Biochemist: What is the target, and where does the antibody sit?

Structural biologist: It is a Flavobacteriia protein containing a secretion system C-terminal sorting domain. The site spans a sheet face and neighbouring loops. All structures and binding effects here are computed, not measured, and may be mistaken.

Biochemist: The target sequence is MFESTVGSTLATNDFNTPEMGISFYPNPIQKDLNLQSTAIELSKNVTYYISDTTGKIVKKGNVKNKTIDVENLNSGVYFIHLNIDGKKQNFKFIKN

The starting Fv is VH: EVQLVESGGGLVQPGGSLRLSCATSGYNFNDGMPHWVRQAPGKGLEWVASIQPAIGLTNYNQRFKGRFTISLDKSKRTAYLQMNSLRAEDTAVYYCASFESPDKSYWGQGTLVTVSS VL: DIQMTQSPSSLSASVGDRVTITCRASQSLSVGGFNFLHWYQQKPGKAPKVLISYRNKLASGVPSRFSGSGSGTDFTLTISSLQPEDFATYYCQHLWFLHFTFGQGTKVEIK

A model of the two together, with the target as the first chain:
Amino acid sequence: MFESTVGSTLATNDFNTPEMGISFYPNPIQKDLNLQSTAIELSKNVTYYISDTTGKIVKKGNVKNKTIDVENLNSGVYFIHLNIDGKKQNFKFIKN
Amino acid sequence: EVQLVESGGGLVQPGGSLRLSCATSGYNFNDGMPHWVRQAPGKGLEWVASIQPAIGLTNYNQRFKGRFTISLDKSKRTAYLQMNSLRAEDTAVYYCASFESPDKSYWGQGTLVTVSS
Amino acid sequence: DIQMTQSPSSLSASVGDRVTITCRASQSLSVGGFNFLHWYQQKPGKAPKVLISYRNKLASGVPSRFSGSGSGTDFTLTISSLQPEDFATYYCQHLWFLHFTFGQGTKVEIK
Repeated sequence: MFESTVGSTLATNDFNTPEMGISFYPNPIQKDLNLQSTAIELSKNVTYYISDTTGKIVKKGNVKNKTIDVENLNSGVYFIHLNIDGKKQNFKFIKN
Repeated sequence: EVQLVESGGGLVQPGGSLRLSCATSGYNFNDGMPHWVRQAPGKGLEWVASIQPAIGLTNYNQRFKGRFTISLDKSKRTAYLQMNSLRAEDTAVYYCASFESPDKSYWGQGTLVTVSS
Repeated sequence: DIQMTQSPSSLSASVGDRVTITCRASQSLSVGGFNFLHWYQQKPGKAPKVLISYRNKLASGVPSRFSGSGSGTDFTLTISSLQPEDFATYYCQHLWFLHFTFGQGTKVEIK
């Protein structure tokens, strides 16, 4: 069984502007990243990957109660890659 | 110990194709992000392409988009660079690199690609 | 795409000289109190190695004669007293997830 990945191209500022009415708070974050949306019900299945600025995956999982626990991440800049029922969103956050 | 080993370089005629391999060991390939960087003789470092396997995202230096394709095989912990329509100016040492942090990088030894008649 | 231009492209210097290399980026590299500008050293026939990360953090084993400064779009690498082993090419570098960019390099040669 072969696995091959065909990726997509991202512009530099794709991580600066949330889409589909999805936002998060607080930013900077100390403990919990809280998701909210004006256009999509976030109670459905939402999965995520968090990468650091080198591209390394540092955390992944399912979103529960519209929150993601990032307390154990070191201070820095991170990118979160959400999958909301097959629709992908990416945004940047700052961890204190 | 993290290791990155490039292979697949060699002499190829203009218009030809070549596939480079970057075999990795000693780190979590699924979490890491390999890059290809090249250096023409006497010239500077030039980023070529990157891939994040877990998320399925790639990016390319615009100079090479359409001719070069980055890909991977997770089961072999190997990244690839497919190079098509090669030109003399593509002659370079091709490195693969990955990063644990901005101050801790891993580089292979490089593989030489020579495009000449 | 972020473009980075180093100055000078090359220089000749004597052992003991103070050497200054600049890097200018087309967009600010400062985000969240961090400066995502890194410096690499490369010697002939070798892969590059990290010298300085986050503008001013020395990598493990790097002598204190190396320092980095700057913010936003303008950054400087300084070698306070050049040593024989410092003759090399230096690159500024930006790493931002899928965006990986080098300056064109600065070759430091013995006078």

H: and L: mark its heavy and light chains, numbered sequentially; unprefixed residues are the target's.

I need a binder at least as good as this baseline. Does H:p.Ile55Val with H:p.Gly56Asp and L:p.His99Ser qualify?

Structural biologist: Yes, it is predicted to match it. In a shifted pose, H:Val55 in CDR-H2 still packs against Tyr49 and His81. H:Asp56 gains a salt bridge to Lys88, while L:Ser99 loses histidine's hydrogen bond to the Leu10 backbone, perhaps an even trade.

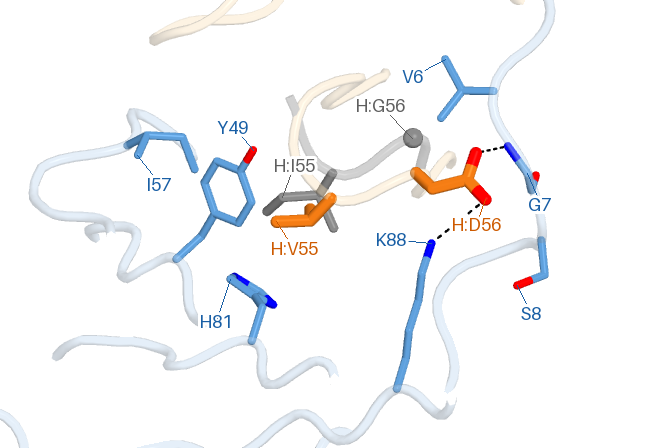
H:p.Ile55Val and H:p.Gly56Asp near Tyr49, His81 and Lys88, with old side chains gray, new ones orange and target residues blue. Dashes in these pictures mark polar contacts in a single prediction; the text follows the consensus of the predictions, so the two can differ.

Biochemist: H:p.Gly56Asn, H:p.Glu100Phe and L:p.Val31Leu together bind about like the baseline. True or false?

Structural biologist: False; predicted binding is far worse. L:Leu31 in CDR-L1 adds Ile94 to its partners Val77 and Lys92, and H:Asn56 makes no steady contact. But H:Phe100 in CDR-H3 loses the backbone hydrogen bond to Lys56, and the pose shifts, separating H:Asp31 from Ile57.

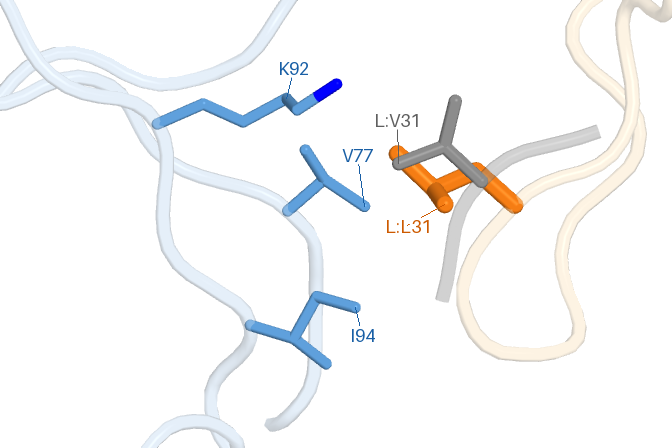
L:p.Val31Leu beside Val77, Lys92 and Ile94.

Biochemist: What is the expected effect of H:p.Leu57Pro, H:p.Asn59Asp and L:p.Phe97Val?

Structural biologist: Greatly diminished binding. In CDR-L3, L:Phe97 packs against Phe15, Ser51, Gly55, Phe79 and His81. Valine keeps the backbone hydrogen bond with Thr53 but packs only on Phe79, probably underfilling this aromatic patch. Neither heavy-chain replacement makes steady contact, and the pose shifts.

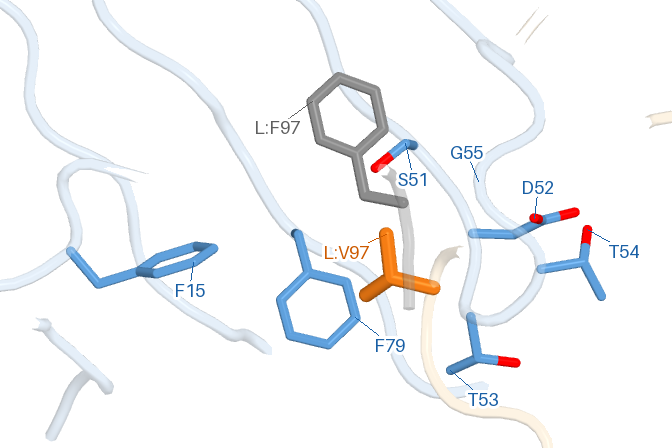
L:p.Phe97Val with Phe15, Thr53 and Phe79.

Biochemist: Are H:p.Ala54Leu, H:p.Leu57Gln and L:p.Val31Tyr likely to make it stickier?

Structural biologist: No, predicted binding is about unchanged. L:Tyr31 reaches Ile94, while H:Leu54 keeps Ile57 but loses Tyr49, which H:Gln57 grazes. As the pose shifts, H:Asp31 exchanges Ile57 for a possibly compensating salt bridge with Lys56.

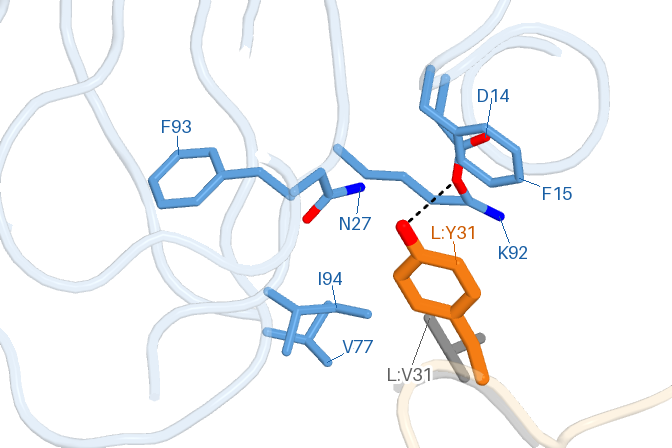
L:p.Val31Tyr near Val77, Lys92 and Ile94, with the old binder superposed on the new pose.

Biochemist: Does H:p.Ile51Ser with H:p.Gln52Tyr and H:p.Gly56Asn at least equal the baseline?

Structural biologist: Yes, it matches in prediction, though in a different pose. H:Tyr52 keeps glutamine's packing on Ile57 but loses its hydrogen bond to the Gly55 backbone; the other replacements contribute little contact. That leaves the tie unexplained.

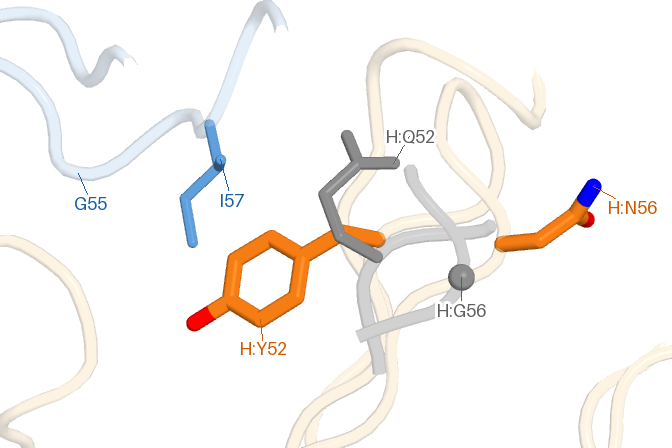
H:p.Gln52Tyr and H:p.Gly56Asn with Gly55 and Ile57, the old binder overlaid on the new pose.

Biochemist: True or false: H:p.Ile55Val, H:p.Thr58Ser and H:p.Glu100Asp leave binding about equal?

Structural biologist: False; this mutant is predicted to bind better and becomes the baseline. H:Val55 retains Tyr49 and His81. H:Ser58 hydrogen-bonds to the Gly7 and Ser8 backbone, where threonine made no steady contact. H:Asp100 keeps the backbone bond to Lys56 and adds a salt bridge, its shorter side chain perhaps placing the charge better. No mutation earns sole credit.

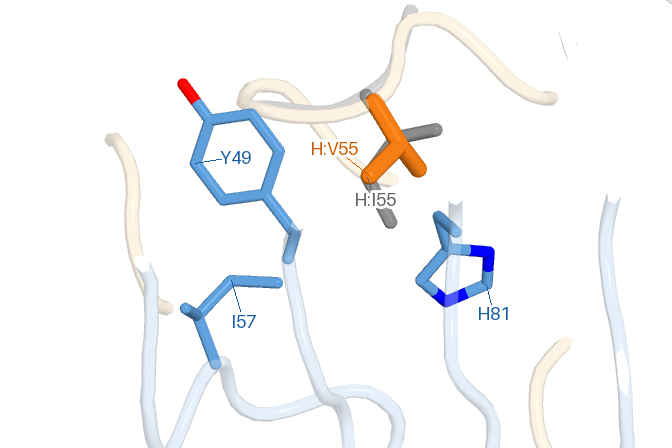
H:p.Ile55Val beside Tyr49, Ile57 and His81.

Biochemist: What should I expect from L:p.Gly32Ile, L:p.Leu95Ile and L:p.Phe97Ile?

Structural biologist: Much weaker predicted binding, in another pose. L:Ile32 gains packing on Phe91 and Lys92, but L:Ile95 loosens from Thr54, and L:Ile97 retains only Ser51 and His81. Hydrophobicity alone apparently cannot replace the ring.

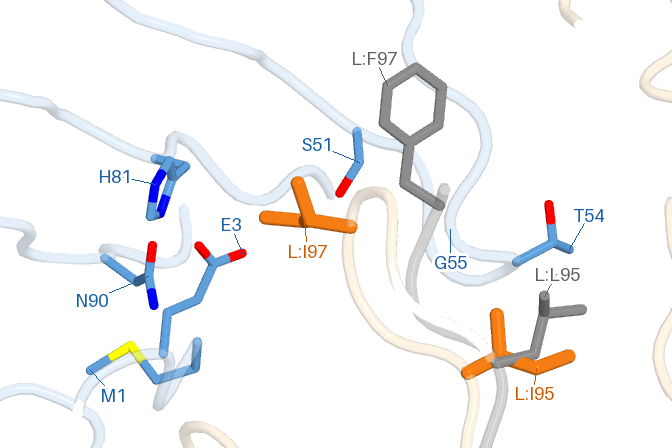
L:p.Phe97Ile and L:p.Leu95Ile near Ser51, Thr54 and His81, with the old binder superposed on the new pose.

Biochemist: Would H:p.Ile51Tyr, H:p.Gln52Tyr and L:p.Phe97Leu make it stickier?

Structural biologist: No, likely far less sticky. The modelled pose changes, with L:Leu97 leaving Phe15 and Phe79 for Tyr49 and Ile57. H:Tyr51 makes no steady contact, and H:Tyr52 again lacks the Gly55 bond. That tyrosine was tolerated earlier, so I suspect the missing phenylalanine.

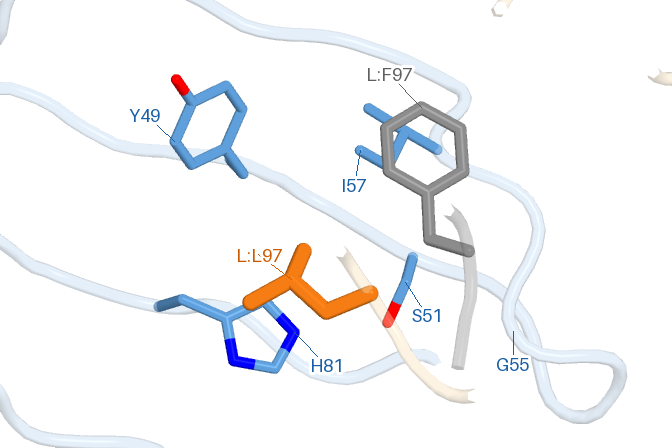
L:p.Phe97Leu near Tyr49, Ile57 and His81, the old binder overlaid on the new pose.

Biochemist: Does H:p.Asp100Trp with L:p.Trp96Ile and L:p.Leu98Ser reach the baseline?

Structural biologist: No, it is predicted to fall far short. H:Trp100 forfeits the bonds to Lys56, and L:Ile96 loses tryptophan's broad packing over Thr53, Val77, Phe79 and Lys92. In the altered pose, L:Ser98 leaves Leu10 and hydrogen-bonds to Gly55 and Ile57, apparently poor compensation.

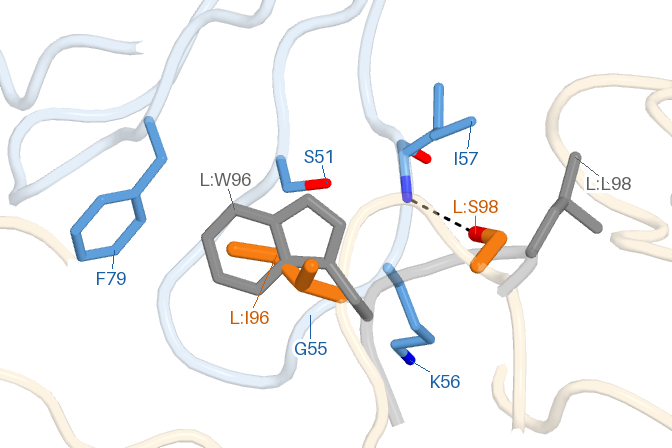
L:p.Trp96Ile and L:p.Leu98Ser near Gly55, Ile57 and Phe79, with the old binder superposed on the new pose.

Biochemist: H:p.Met33Leu, H:p.Pro102Asn and L:p.Val31Glu give about equal binding. True?

Structural biologist: True, as modelled. H:Leu33 still packs on Gly55. L:Glu31 firms up a faint contact with Val77 and forms a salt bridge with Lys92. This may offset H:Asn102 losing Thr54 and H:Asp100 losing its bonds to Lys56.

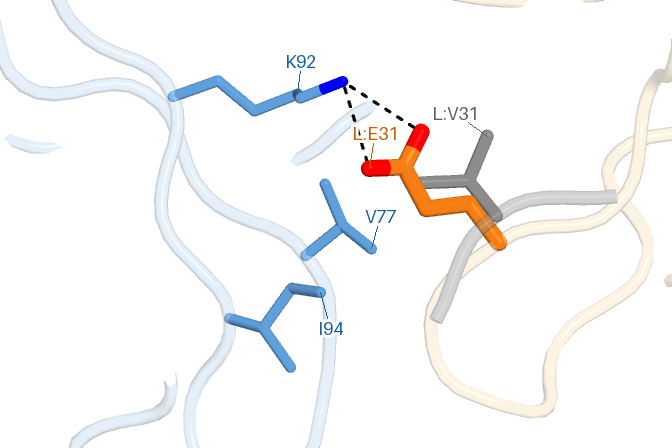
L:p.Val31Glu beside Val77 and Lys92.

Biochemist: What is expected of H:p.Ile51Thr, L:p.Gly32Ser and L:p.Leu98Gln?

Structural biologist: Diminished predicted binding, with a different pose. L:Ser32 gains a backbone hydrogen bond to Lys92, but H:Thr51 loses a slight touch on Thr5, and polar L:Gln98 gives up Leu10, which plausibly prefers a hydrophobic partner.

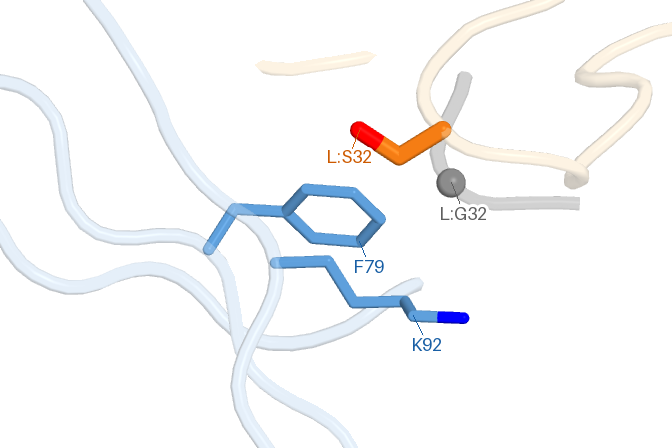
L:p.Gly32Ser near Phe79 and Lys92, the old binder overlaid on the new pose.

Biochemist: Is it likely stickier with H:p.Asn59Thr, L:p.Phe36Asp and L:p.Leu95Arg?

Structural biologist: No, the prediction is much less sticky. H:Thr59 still only brushes Leu10. L:Asp36 hydrogen-bonds to Thr53 but loses Val77, and L:Arg95 lies against Thr53 and Thr54, displacing perhaps H:Pro102, which loses Thr54. Burying charges against this uncharged surface is probably costly.

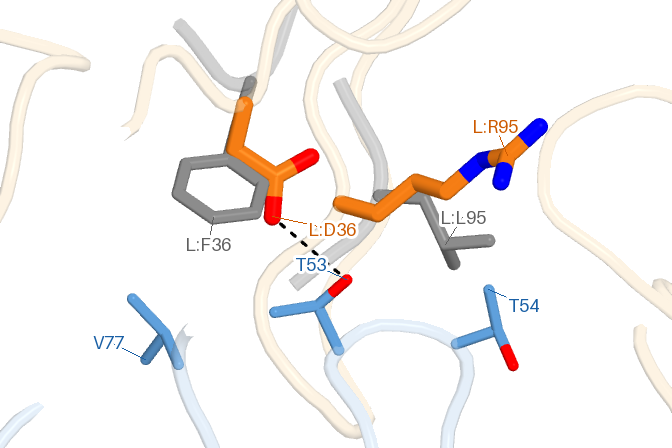
L:p.Phe36Asp and L:p.Leu95Arg with Thr53, Thr54 and Val77.

Biochemist: Is H:p.Phe99Asn with L:p.Phe97Thr and L:p.Leu98Met at least as good as the baseline?

Structural biologist: No, it is predicted to be far worse. No reliable pose emerges, so the new contacts are unknown. Removing H:Phe99 from Thr54 and L:Phe97 from its patch plausibly strips away too much packing.

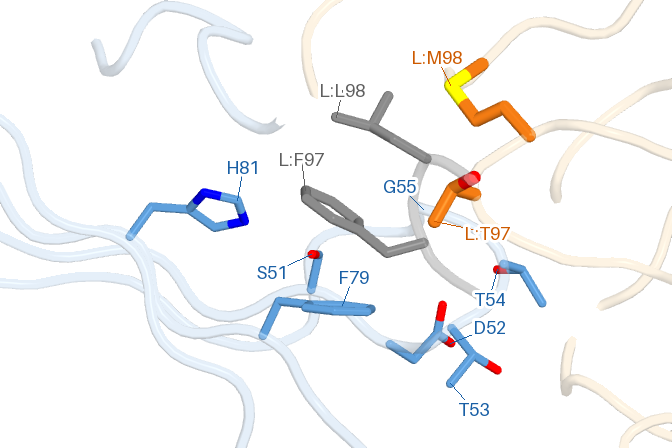
L:p.Phe97Thr and L:p.Leu98Met with Thr53, Phe79 and His81.

Biochemist: True or false: H:p.Ile51Leu, H:p.Pro102Lys and L:p.Phe97Leu bind about like the baseline?

Structural biologist: False; modelled binding is worse. H:Leu51 remains peripheral. L:Leu97 keeps Phe15, Phe79 and the Thr53 bond but loses Leu10, Ser51, Gly55 and His81, again suggesting incomplete filling. H:Lys102 loses Thr54, as does nearby H:Phe99.

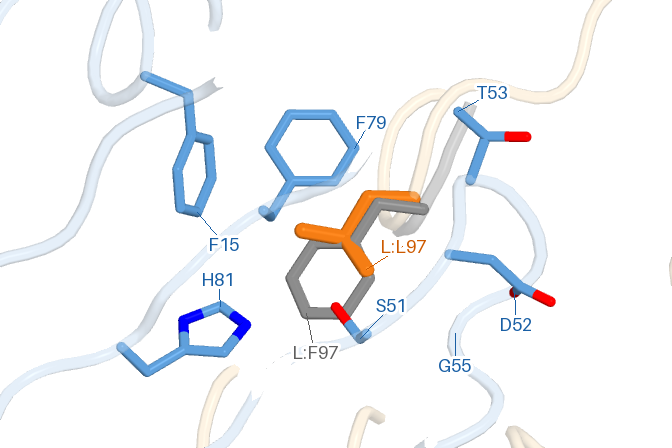
L:p.Phe97Leu among Phe15, Thr53, Phe79 and His81.

Biochemist: What effect is expected from H:p.Leu57Tyr, L:p.Phe34Glu and L:p.Phe36Tyr?

Structural biologist: Essentially no predicted change. H:Tyr57 trades Ser8 for Leu10 and a hydrogen bond with Asn90. L:Tyr36 preserves the ring's packing and hydrogen-bonds to the Val77 backbone. L:Glu34 abandons Ser75 and Gly76, perhaps cancelling those gains.

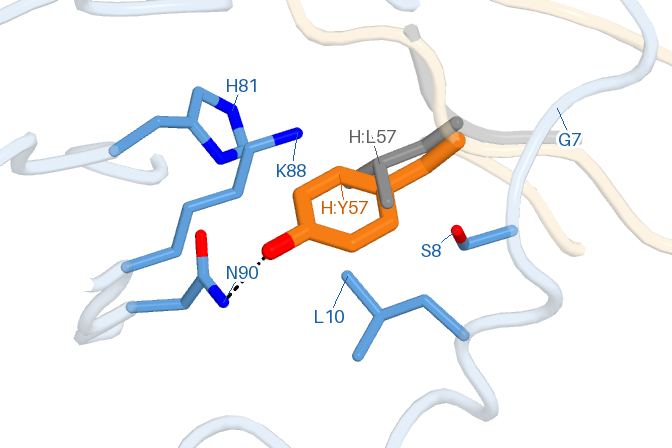
H:p.Leu57Tyr near Ser8, Leu10 and Asn90.

Biochemist: Are H:p.Met33Ala, H:p.Pro102Ile and L:p.His99Ser likely to make it stickier?

Structural biologist: Yes, it is predicted to be stickier and becomes the baseline. H:Ala33 still packs on Gly55 and H:Ile102 on Thr54, while L:Ser99 sheds only marginal contacts. H:His35 gains a hydrogen bond to the Thr54 backbone, and H:Asn59 packs on Leu10. Alanine may let the target loop settle closer, but its contribution is not isolated.

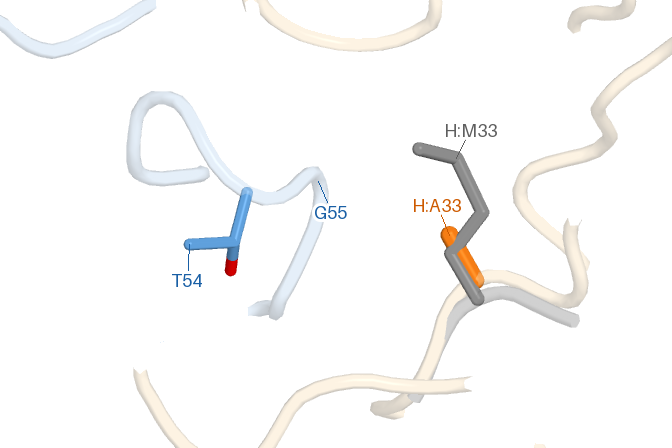
H:p.Met33Ala beside Thr54 and Gly55.

Biochemist: Which design is best overall?

Structural biologist: That one, predicted to outperform the start with a confidently modelled interface. It carries H:p.Met33Ala, H:p.Ile55Val, H:p.Thr58Ser, H:p.Glu100Asp, H:p.Pro102Ile and L:p.His99Ser.

Its sequence is VH: EVQLVESGGGLVQPGGSLRLSCATSGYNFNDGAPHWVRQAPGKGLEWVASIQPAVGLSNYNQRFKGRFTISLDKSKRTAYLQMNSLRAEDTAVYYCASFDSIDKSYWGQGTLVTVSS VL: DIQMTQSPSSLSASVGDRVTITCRASQSLSVGGFNFLHWYQQKPGKAPKVLISYRNKLASGVPSRFSGSGSGTDFTLTISSLQPEDFATYYCQHLWFLSFTFGQGTKVEIK

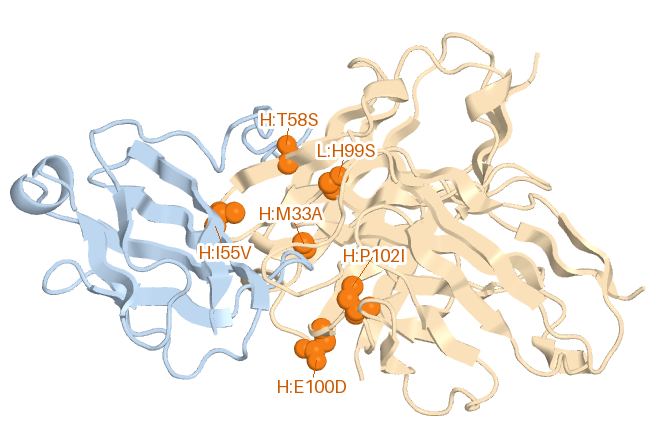
The final complex, target pale blue and binder pale orange, with side chains changed from the start as orange spheres.

Biochemist: What does this target want from a binder?

Structural biologist: The predictions favor aromatics on the sheet face: L:Phe97 against Phe15, Phe79 and His81, L:Trp96 over Val77 and Phe79, and phenylalanine or tyrosine at L:36. Around Thr54 and Gly55, they favor hydrophobic L:Leu95, H:Phe99 and H:Ile102, with small H:Ala33. H:Asp100 complements Lys56, H:Asp31 pairs backbones with Ile57, and H:Ser58 does so with the N-terminal segment. L:31 accepts varied side chains.

They disfavor shrinking those aromatics, charging L:36 and L:95, putting bulky rings at H:100, or replacing L:Gly32 or L:Leu98. Every mutant changed several positions, so these individual preferences remain inferences.